The starting design is an 81-residue minibinder that lays two helices against a response regulator from Pleurocapsa sp. PCC 7319. Every structure and binding effect described here is computed, not measured.

Target sequence: MINSILVVEDNEELQLLYKLVLELAGYQVATVNNEINILDFVEKIRPQLILMDTMMSGINGLQISRKIKENFDNRSLPVLLVSAINGIKDRQLADSKADSIIYKPFNPNDLTSQVKKLISH

Starting binder: SRESQRKVLFEIFERYIDTDIEKAKLLLRGFVILTPGIKDDELKDEIVEKVSKKAEKNPGNEKKYYEIIDDFLDYLEELSN

The predicted pose of the binder on its target:
């Protein structure tokens, strides 16, 4: 079984780090840094989880998460948000329909633990 | 734990330190972004020590390892300002 994760991150350093941490944990990882391609890419690769950075320039990761979840076929697709602490109000998070959020700064082990929990449910 | 965190970070770092200097630099910058207080932490000293030992064991190729150290320390200083 291939456990594929889609990483949505426009910071090159963080994108590489997330990819390598998740690959070491045994996942296959696809990366994207462009909002325009995200919905199409989800339909194409059908990942088992989406890691979405909410702090991308010109990109509203909360809005994208909501759009993904509004598609009936994606309602059970886990979306894990990544955000700076205090960067998101509770109502904004709830409106995004994301399954969970992890706040920067965090340890790589925290990332893999959250991903494992979300994929296994 | 802090020791478990170091183990994971160094396992990933060791994959690229000898073969892809640019990825090694990017990876260390990612560690800085994700690891609070790394500039005043023994993890910083461990990274420098590990890379320095690689330079010592690879005479003739030591410049790439020192470039990695320099980039890492310069990036830490940038974030402190």
């Amino acid at each position: 079984m291939i456990n594929s994760i889609l990483v949505v991150e426009d910071n090159e350093e963080l994108q590489l780090l997330y990819k390598l941490v998740l690959e070491l944990a045994g996942y296959q990882v696809a990366t994207v840094n462009n909002e325009i391609n995200i919905l199409d890419f989800v339909e194409k690769i059908r990942p088992q989880l989406i890691l979405m950075d909410t702090m991308m320039s010109g990109i509203n990761g909360l809005q994208i998460s909501r759009k993904i979840k509004e598609n009936f076929d994606n309602r059970s697709l886990p979306v894990l948000l990544v955000s700076a602490i205090n960067g998101i109000k509770d109502r904004q998070l709830a409106d995004s329909k994301a399954d969970s959020i992890i706040y920067k700064p965090f340890n790589p082990n925290d990332l893999t633990s959250q991903v494992k929990k979300l994929i296994s449910h | 734990s802090r020791e478990s965190q170091r183990k994971v970070l160094f396992e990933i770092f060791e994959r690229y330190i000898d073969t892809d200097i640019e990825k090694a630099k990017l990876l260390l910058r990612g560690f800085v972004i994700l690891t609070p207080g790394i500039k005043d932490d023994e993890l910083k000293d461990e990274i420098v020590e590990k890379v320095s030992k690689k330079a010592e064991k690879n005479p003739g190729n030591e410049k790439k390892y020192y470039e990695i150290i320099d980039d890492f320390l310069d990036y830490l200083e940038e974030l402190s300002n």

On the binder's first helix, Ser4, Gln5 and Leu9 meet the target's Asn109, Asn107 and Pro108, respectively, while Ile12 and Tyr16 rest on its helix around Leu20. The binder's second helix, from Lys23 to Leu34, covers the target's Glu12 to Leu17 and reaches its Lys104 and Phe106. Just beyond, the binder's Pro36 meets the target's Pro105. Each variant is built on, and compared with, the best design so far, called the parent.

## Arg29 to glutamine

R29Q replaces a binder arginine that lies against the target's Glu13 and forms a salt bridge with it. When it is introduced, predicted binding is weakened, and the parent stays. No reliable pose emerges, but removing a positive charge beside the target's acidic Glu12 and Glu13 is a plausible cost.

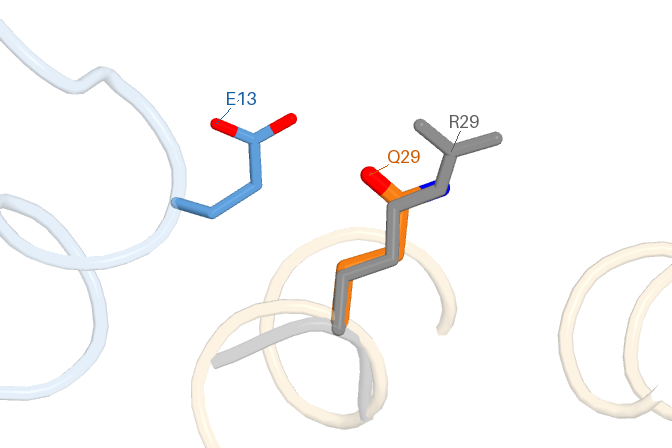
R29Q beside the target's Glu13, with the old side chain in gray, the new one in orange and target residues in blue. Here and below, any dashes link polar atoms that lie close in one sampled model; the description keeps to bonds found in a majority of the models.

## Positions 23 and 31

K23E and F31M alter the binder's second helix, where Lys23 rests on the target's Leu16 and Phe31 grazes its Leu17. Under this pair, predicted binding is worse, so neither is kept. The complex is too uncertain to inspect. The charge reversal may be unwelcome near an acidic helix, but the loss of the aromatic ring could also be responsible.

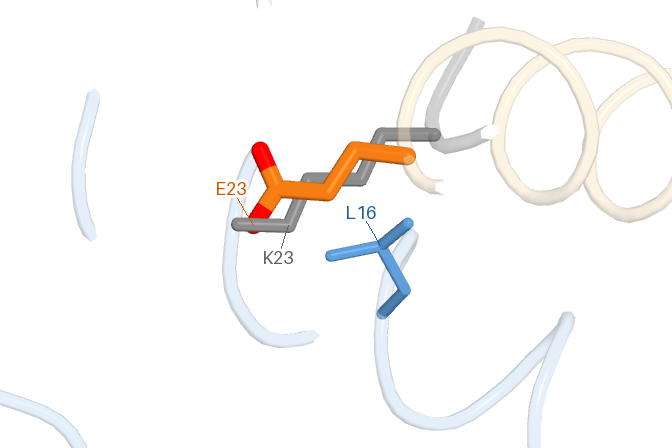
K23E with the target's Leu16.

## Leu27 and Leu34

L27H and L34F replace two binder leucines that flank the target's Leu17, with Leu34 also touching its Lys104 and Phe106. With both in place, the complex is predicted to form far less readily, and the parent stands. There is no trustworthy pose. A polar histidine could be poorly solvated here, or a rigid phenylalanine could fit badly, and this variant cannot separate the two.

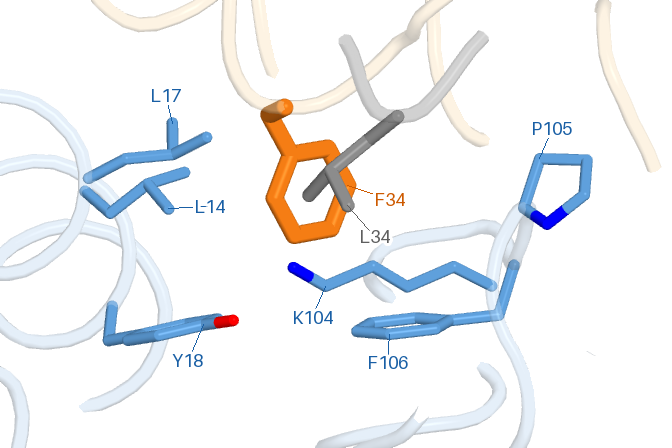
L34F among the target's Leu14, Leu17, Tyr18 and Lys104 to Phe106.

## Glu11 to leucine

E11L replaces a first-helix glutamate that only brushes the target's Leu24. When it enters the parent, predicted binding improves, and the replacement is carried forward.

The new leucine lies against the target's Leu20 and Leu24, probably covering a hydrophobic surface that a carboxylate suits poorly. The helix also resettles: the binder's Ile12 leaves the target's Val21 and Leu24, its Tyr16 leaves Leu20, and its Ser1 and Ser4 gain contacts with Asn109.

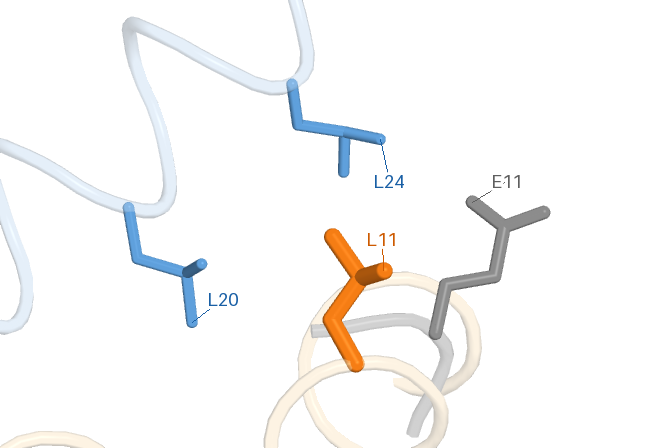
E11L with the target's Leu20 and Leu24.

## Gln5 to glutamate

In the current parent, the binder's Gln5 makes only glancing contact with the target's Asn107 and Pro108. Under Q5E, computed binding is better, and this variant becomes the parent.

Glu5 now sits against the target's Pro108. Yet the binder loses hydrogen bonds from Ser1 and Ser4 to the target's Asn109, along with Arg29's salt bridge, so the contacts do not readily explain the gain. A negative charge near the start of a helix can stabilize it, which may contribute.

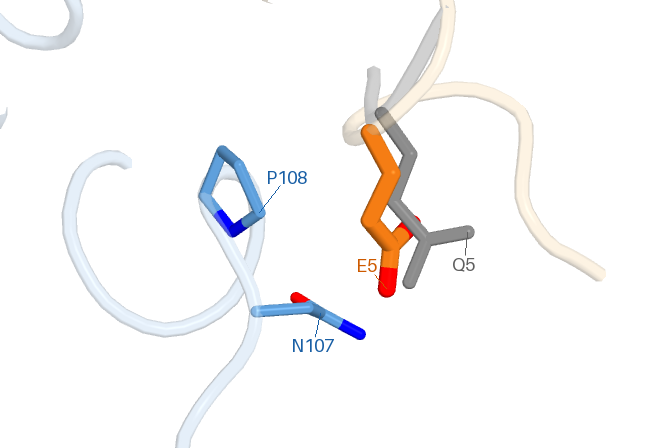
Q5E with the target's Asn107 and Pro108.

## Positions 26 and 33

L26K and I33K put lysines on the binder's second helix, where Leu26 lies across the target's Glu12, Glu13 and Leu16 and Ile33 touches its Leu14. If the binder takes both, the complex is expected to form more readily, and both are retained.

Lys26 keeps the leucine's contacts and adds a salt bridge to the target's Glu12. Lys33 stays on the target's Leu14, hydrogen-bonds to its Asn11 and pairs with its Glu13. Lysine seems well matched to this mixed surface, since its hydrocarbon stem can pack while its amino group reaches a carboxylate. How the benefit divides between the two is unknown.

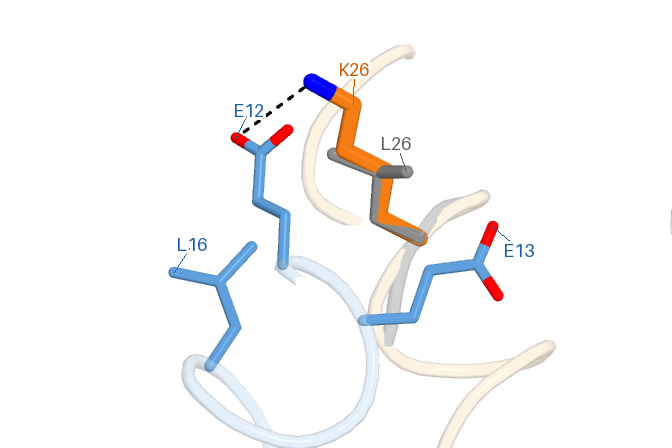
L26K with the target's Glu12, Glu13 and Leu16.

## Glu5 to lysine

E5K reverses the charge of the binder residue resting on the target's Pro108. When it is introduced, modelled binding weakens, so Glu5 remains.

The lysine only skims the target's Asn107 and Pro108. The binder's Ser1 and Ser4 recover hydrogen bonds to the target's Asn109, evidently without compensating. Looser packing or a less suitable charge near the helix start could be the cause.

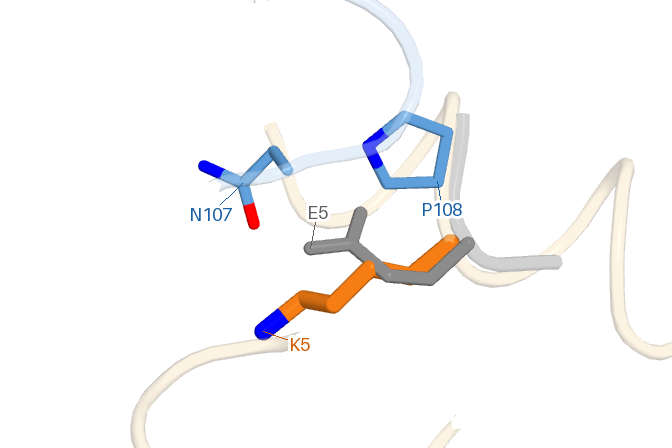
E5K with the target's Asn107 and Pro108.

## Arg29 and Pro36

R29N shortens and neutralizes the binder side chain on the target's Glu13, while P36I replaces the proline against its Pro105. Under these replacements, predicted binding is far worse, and both are dropped.

Asn29 hydrogen-bonds to Glu13 and Ile36 still touches Pro105, though the binder's Lys33 loses its hydrogen bond to the target's Asn11. These modest changes hardly explain so large a loss. The missing charge may matter, as may the backbone restraint that proline supplies.

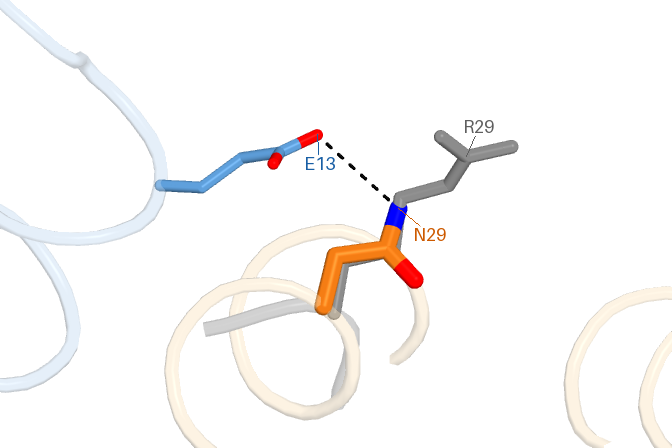
R29N with the target's Glu13.

## Leucine at 5, tyrosine at 29

E5L and R29Y remove two binder charges, the glutamate on the target's Pro108 and the arginine on its Glu13. If the binder undergoes both, the complex is predicted to form much less readily, and the parent is unchanged. No dependable pose is found. Each position has already fared worse when its charged residue was replaced alone, so either or both could contribute.

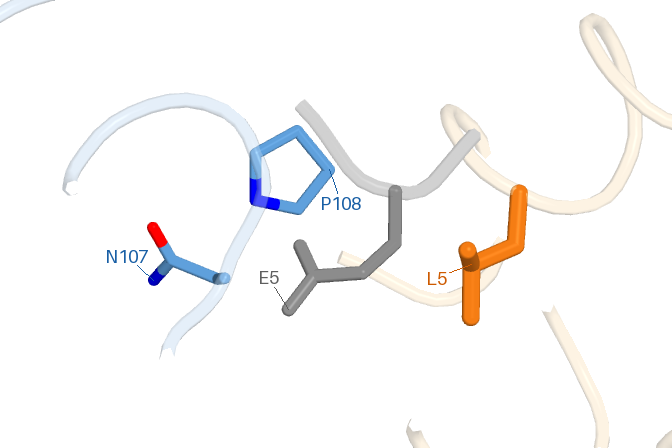
E5L, laid onto the parent's pose, with the target's Asn107 and Pro108.

## Val8 to aspartate

The binder's Val8 sits between the target's Val21 and Pro108. When V8D is introduced, predicted binding is greatly weakened, and the valine stays.

The aspartate loses both partners and makes only marginal contact with the target's Leu24 and Asn109. The binder's Ser4 also comes away from Pro108 and Asn109. Burying a carboxylate between nonpolar side chains is costly, and the helix probably shifts to avoid it.

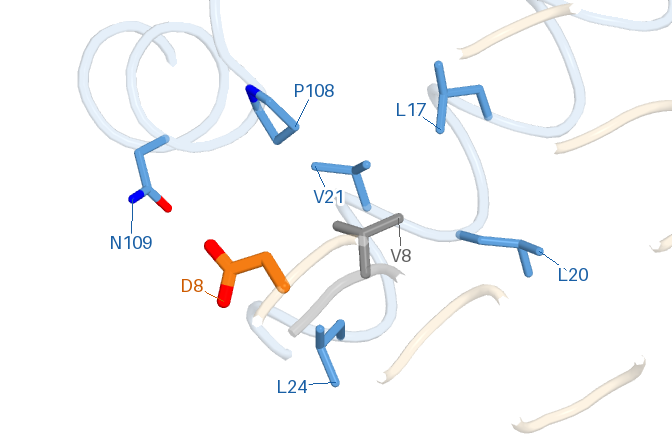
V8D among the target's Leu17, Leu20, Val21, Leu24, Pro108 and Asn109.

## Arg15 and Thr35

R15K replaces a binder arginine that grazes the target's Leu20 and Glu23, and T35D a loop threonine with no persistent target contact. Under this pair, computed binding is better, and both pass into the parent.

Lys15 makes no lasting contact, whereas Asp35 rests on the target's Pro105. Elsewhere, the binder's Glu5, Phe31 and Lys33 gain packing, while its Lys23 and Leu34 lose some. The new loop contact may help, but neither replacement can be credited alone.

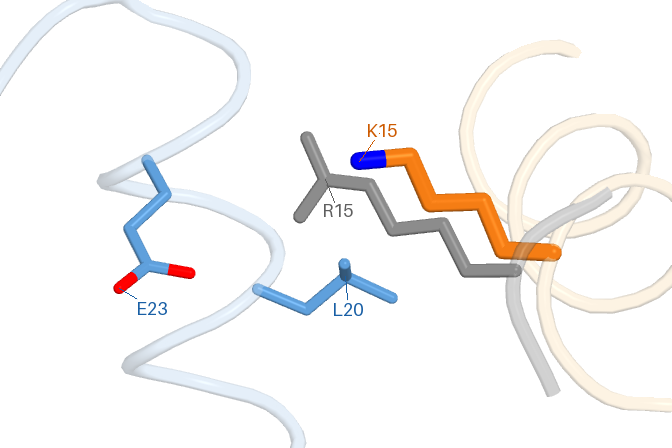
R15K with the target's Leu20 and Glu23.

## Lys26 to tyrosine

K26Y replaces the binder lysine that spans the target's Glu12, Glu13 and Leu16 and forms a salt bridge to Glu12. With this change, the complex is expected to form far less readily, so Lys26 is kept.

The tyrosine still touches both glutamates but loses the salt bridge and the Leu16 contact, and the binder's Leu11 slips off the target's Leu20. A neutral, rigid ring apparently offers neither lysine's charge pairing nor the fit of an aliphatic chain.

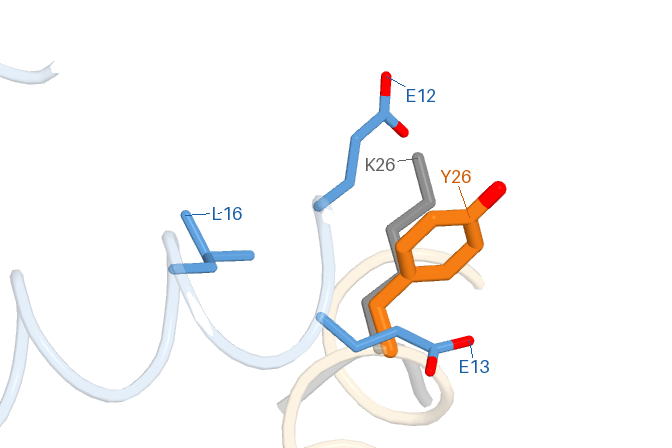
K26Y with the target's Glu12, Glu13 and Leu16.

## Leu34 to methionine

The binder's Leu34 nestles against the target's Leu17, Lys104 and Phe106. When L34M is introduced, predicted binding is essentially unchanged, and the parent keeps its leucine.

Methionine holds on to Leu17 and Phe106, trades Lys104 for Asn107 and Pro108, and makes a backbone-to-backbone hydrogen bond with Phe106. The site seems to accept either aliphatic side chain, with no net gain from the extra reach.

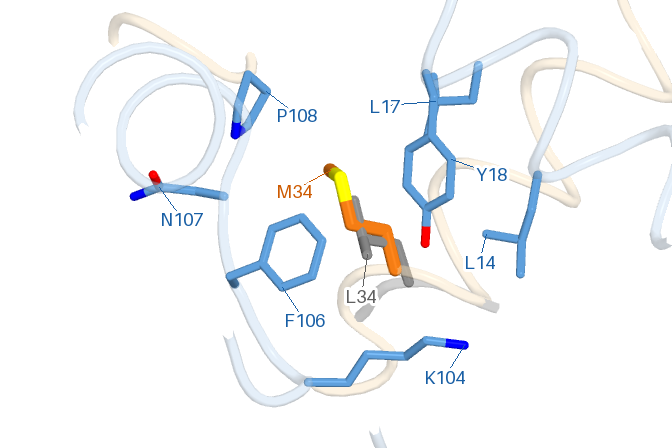
L34M among the target's Leu14, Leu17, Tyr18, Lys104 and Phe106 to Pro108.

## Leu11 to glutamate

L11E restores the binder's original residue where leucine now covers the target's Leu20 and Leu24. Under this reversal, modelled binding is much worse, and Leu11 stays.

The glutamate touches Leu24 but not Leu20, and the binder's Ser4 loses its packing on the target's Pro108 and Asn109. Tested in both directions, position 11 favors leucine, most likely because the facing surface is hydrophobic.

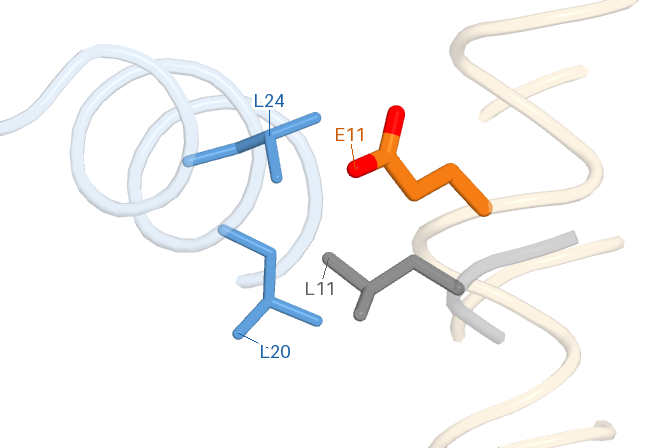
L11E with the target's Leu20 and Leu24.

## Isoleucine at 5, histidine at 29

E5I and R29H replace the binder's glutamate on the target's Asn107 and Pro108 and its arginine on Glu13. If both are made, the complex is predicted to form less readily, and neither is adopted.

Ile5 keeps the same partners, and His29 stays on Glu13 and adds a hydrogen bond, so lost contacts are not the explanation. Histidine is mostly neutral at physiological pH, and the removal of one or both charges may be what counts.

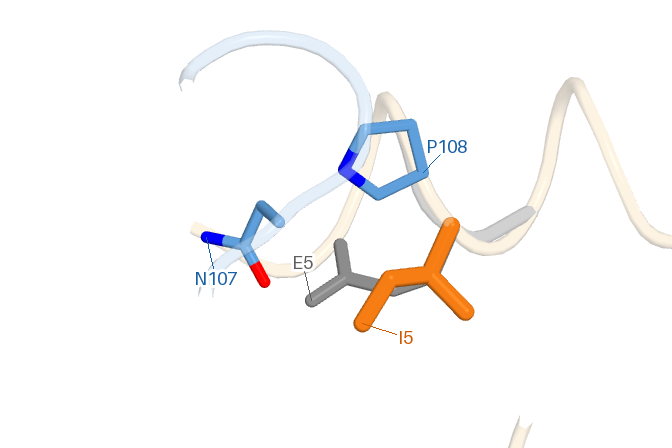
E5I with the target's Asn107 and Pro108.

## Leu27 to tryptophan

The binder's Leu27 now lies among the target's Leu16, Leu17 and Leu20. When L27W is introduced, predicted binding falls sharply, and the leucine is retained. The variant has no convincing pose. An indole is probably too bulky for this cluster, and the earlier histidine variant is consistent with a site that suits an aliphatic chain better than a ring.

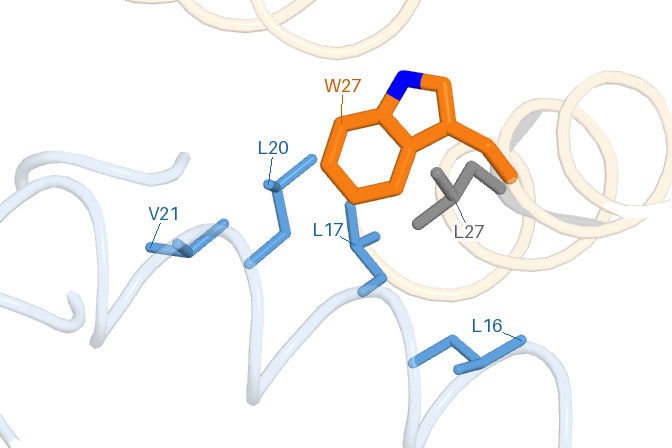
L27W, laid onto the parent's pose, with the target's Leu16, Leu17, Leu20 and Val21.

## Glu5 and Ile12

E5Q restores glutamine where the binder meets the target's Asn107 and Pro108, and I12A trims a side chain resting on its Leu20. Under the pair, computed binding is far worse, and the parent stands.

Gln5 keeps only Asn107, Ala12 still touches Leu20, and the binder's Ser4 loses its hold on Pro108 and Asn109. Glutamine has already proved less favorable at position 5, and the smaller alanine may further loosen the helix, though its share is not isolated.

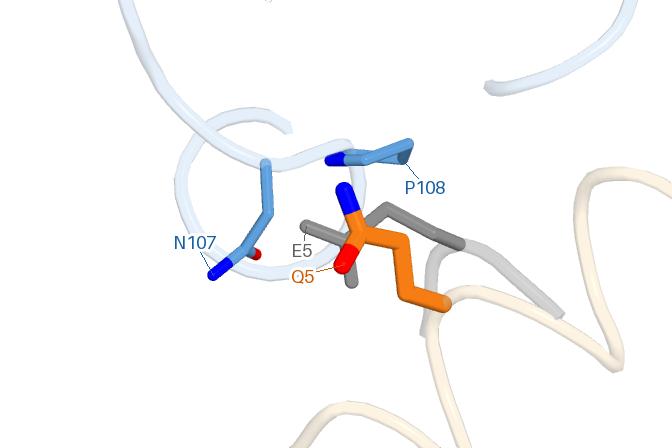
E5Q with the target's Asn107 and Pro108.

## What the target wants

The best design carries Q5E, E11L, R15K, L26K, I33K and T35D. It is predicted to bind far better than the start, and its modelled interface is well defined.

Final binder: SRESERKVLFLIFEKYIDTDIEKAKKLLRGFVKLDPGIKDDELKDEIVEKVSKKAEKNPGNEKKYYEIIDDFLDYLEELSN

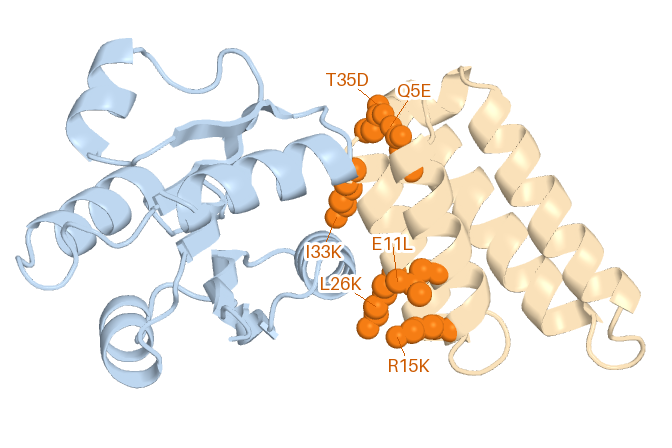
The final complex, with the target in pale blue, the binder in pale orange and the side chains that differ from the start as orange spheres.

The predictions favor an aliphatic center, with the binder's Val8, Leu11, Ile12 and Leu27 covering the target's Leu16, Leu17, Leu20, Val21, Leu24 and Pro108. Leucine or methionine serves at binder position 34, against the target's Leu17 and Phe106. Acids at positions 8 and 11 and tryptophan at 27 are best avoided.

Along the target's Glu12 and Glu13, they favor long, positive side chains: the binder's Lys26, Arg29 and Lys33, although Lys33 is never tested alone. Tyrosine at 26 and every variant lacking Arg29 fare worse, even when a hydrogen bond to Glu13 appears.

At the target's Pro105 to Asn109, they favor glutamate over glutamine or lysine at binder position 5, with Ser4 seated on Pro108 and Asn109. The binder's Asp35 fits beside the target's Pro105, though its support comes only from a paired replacement.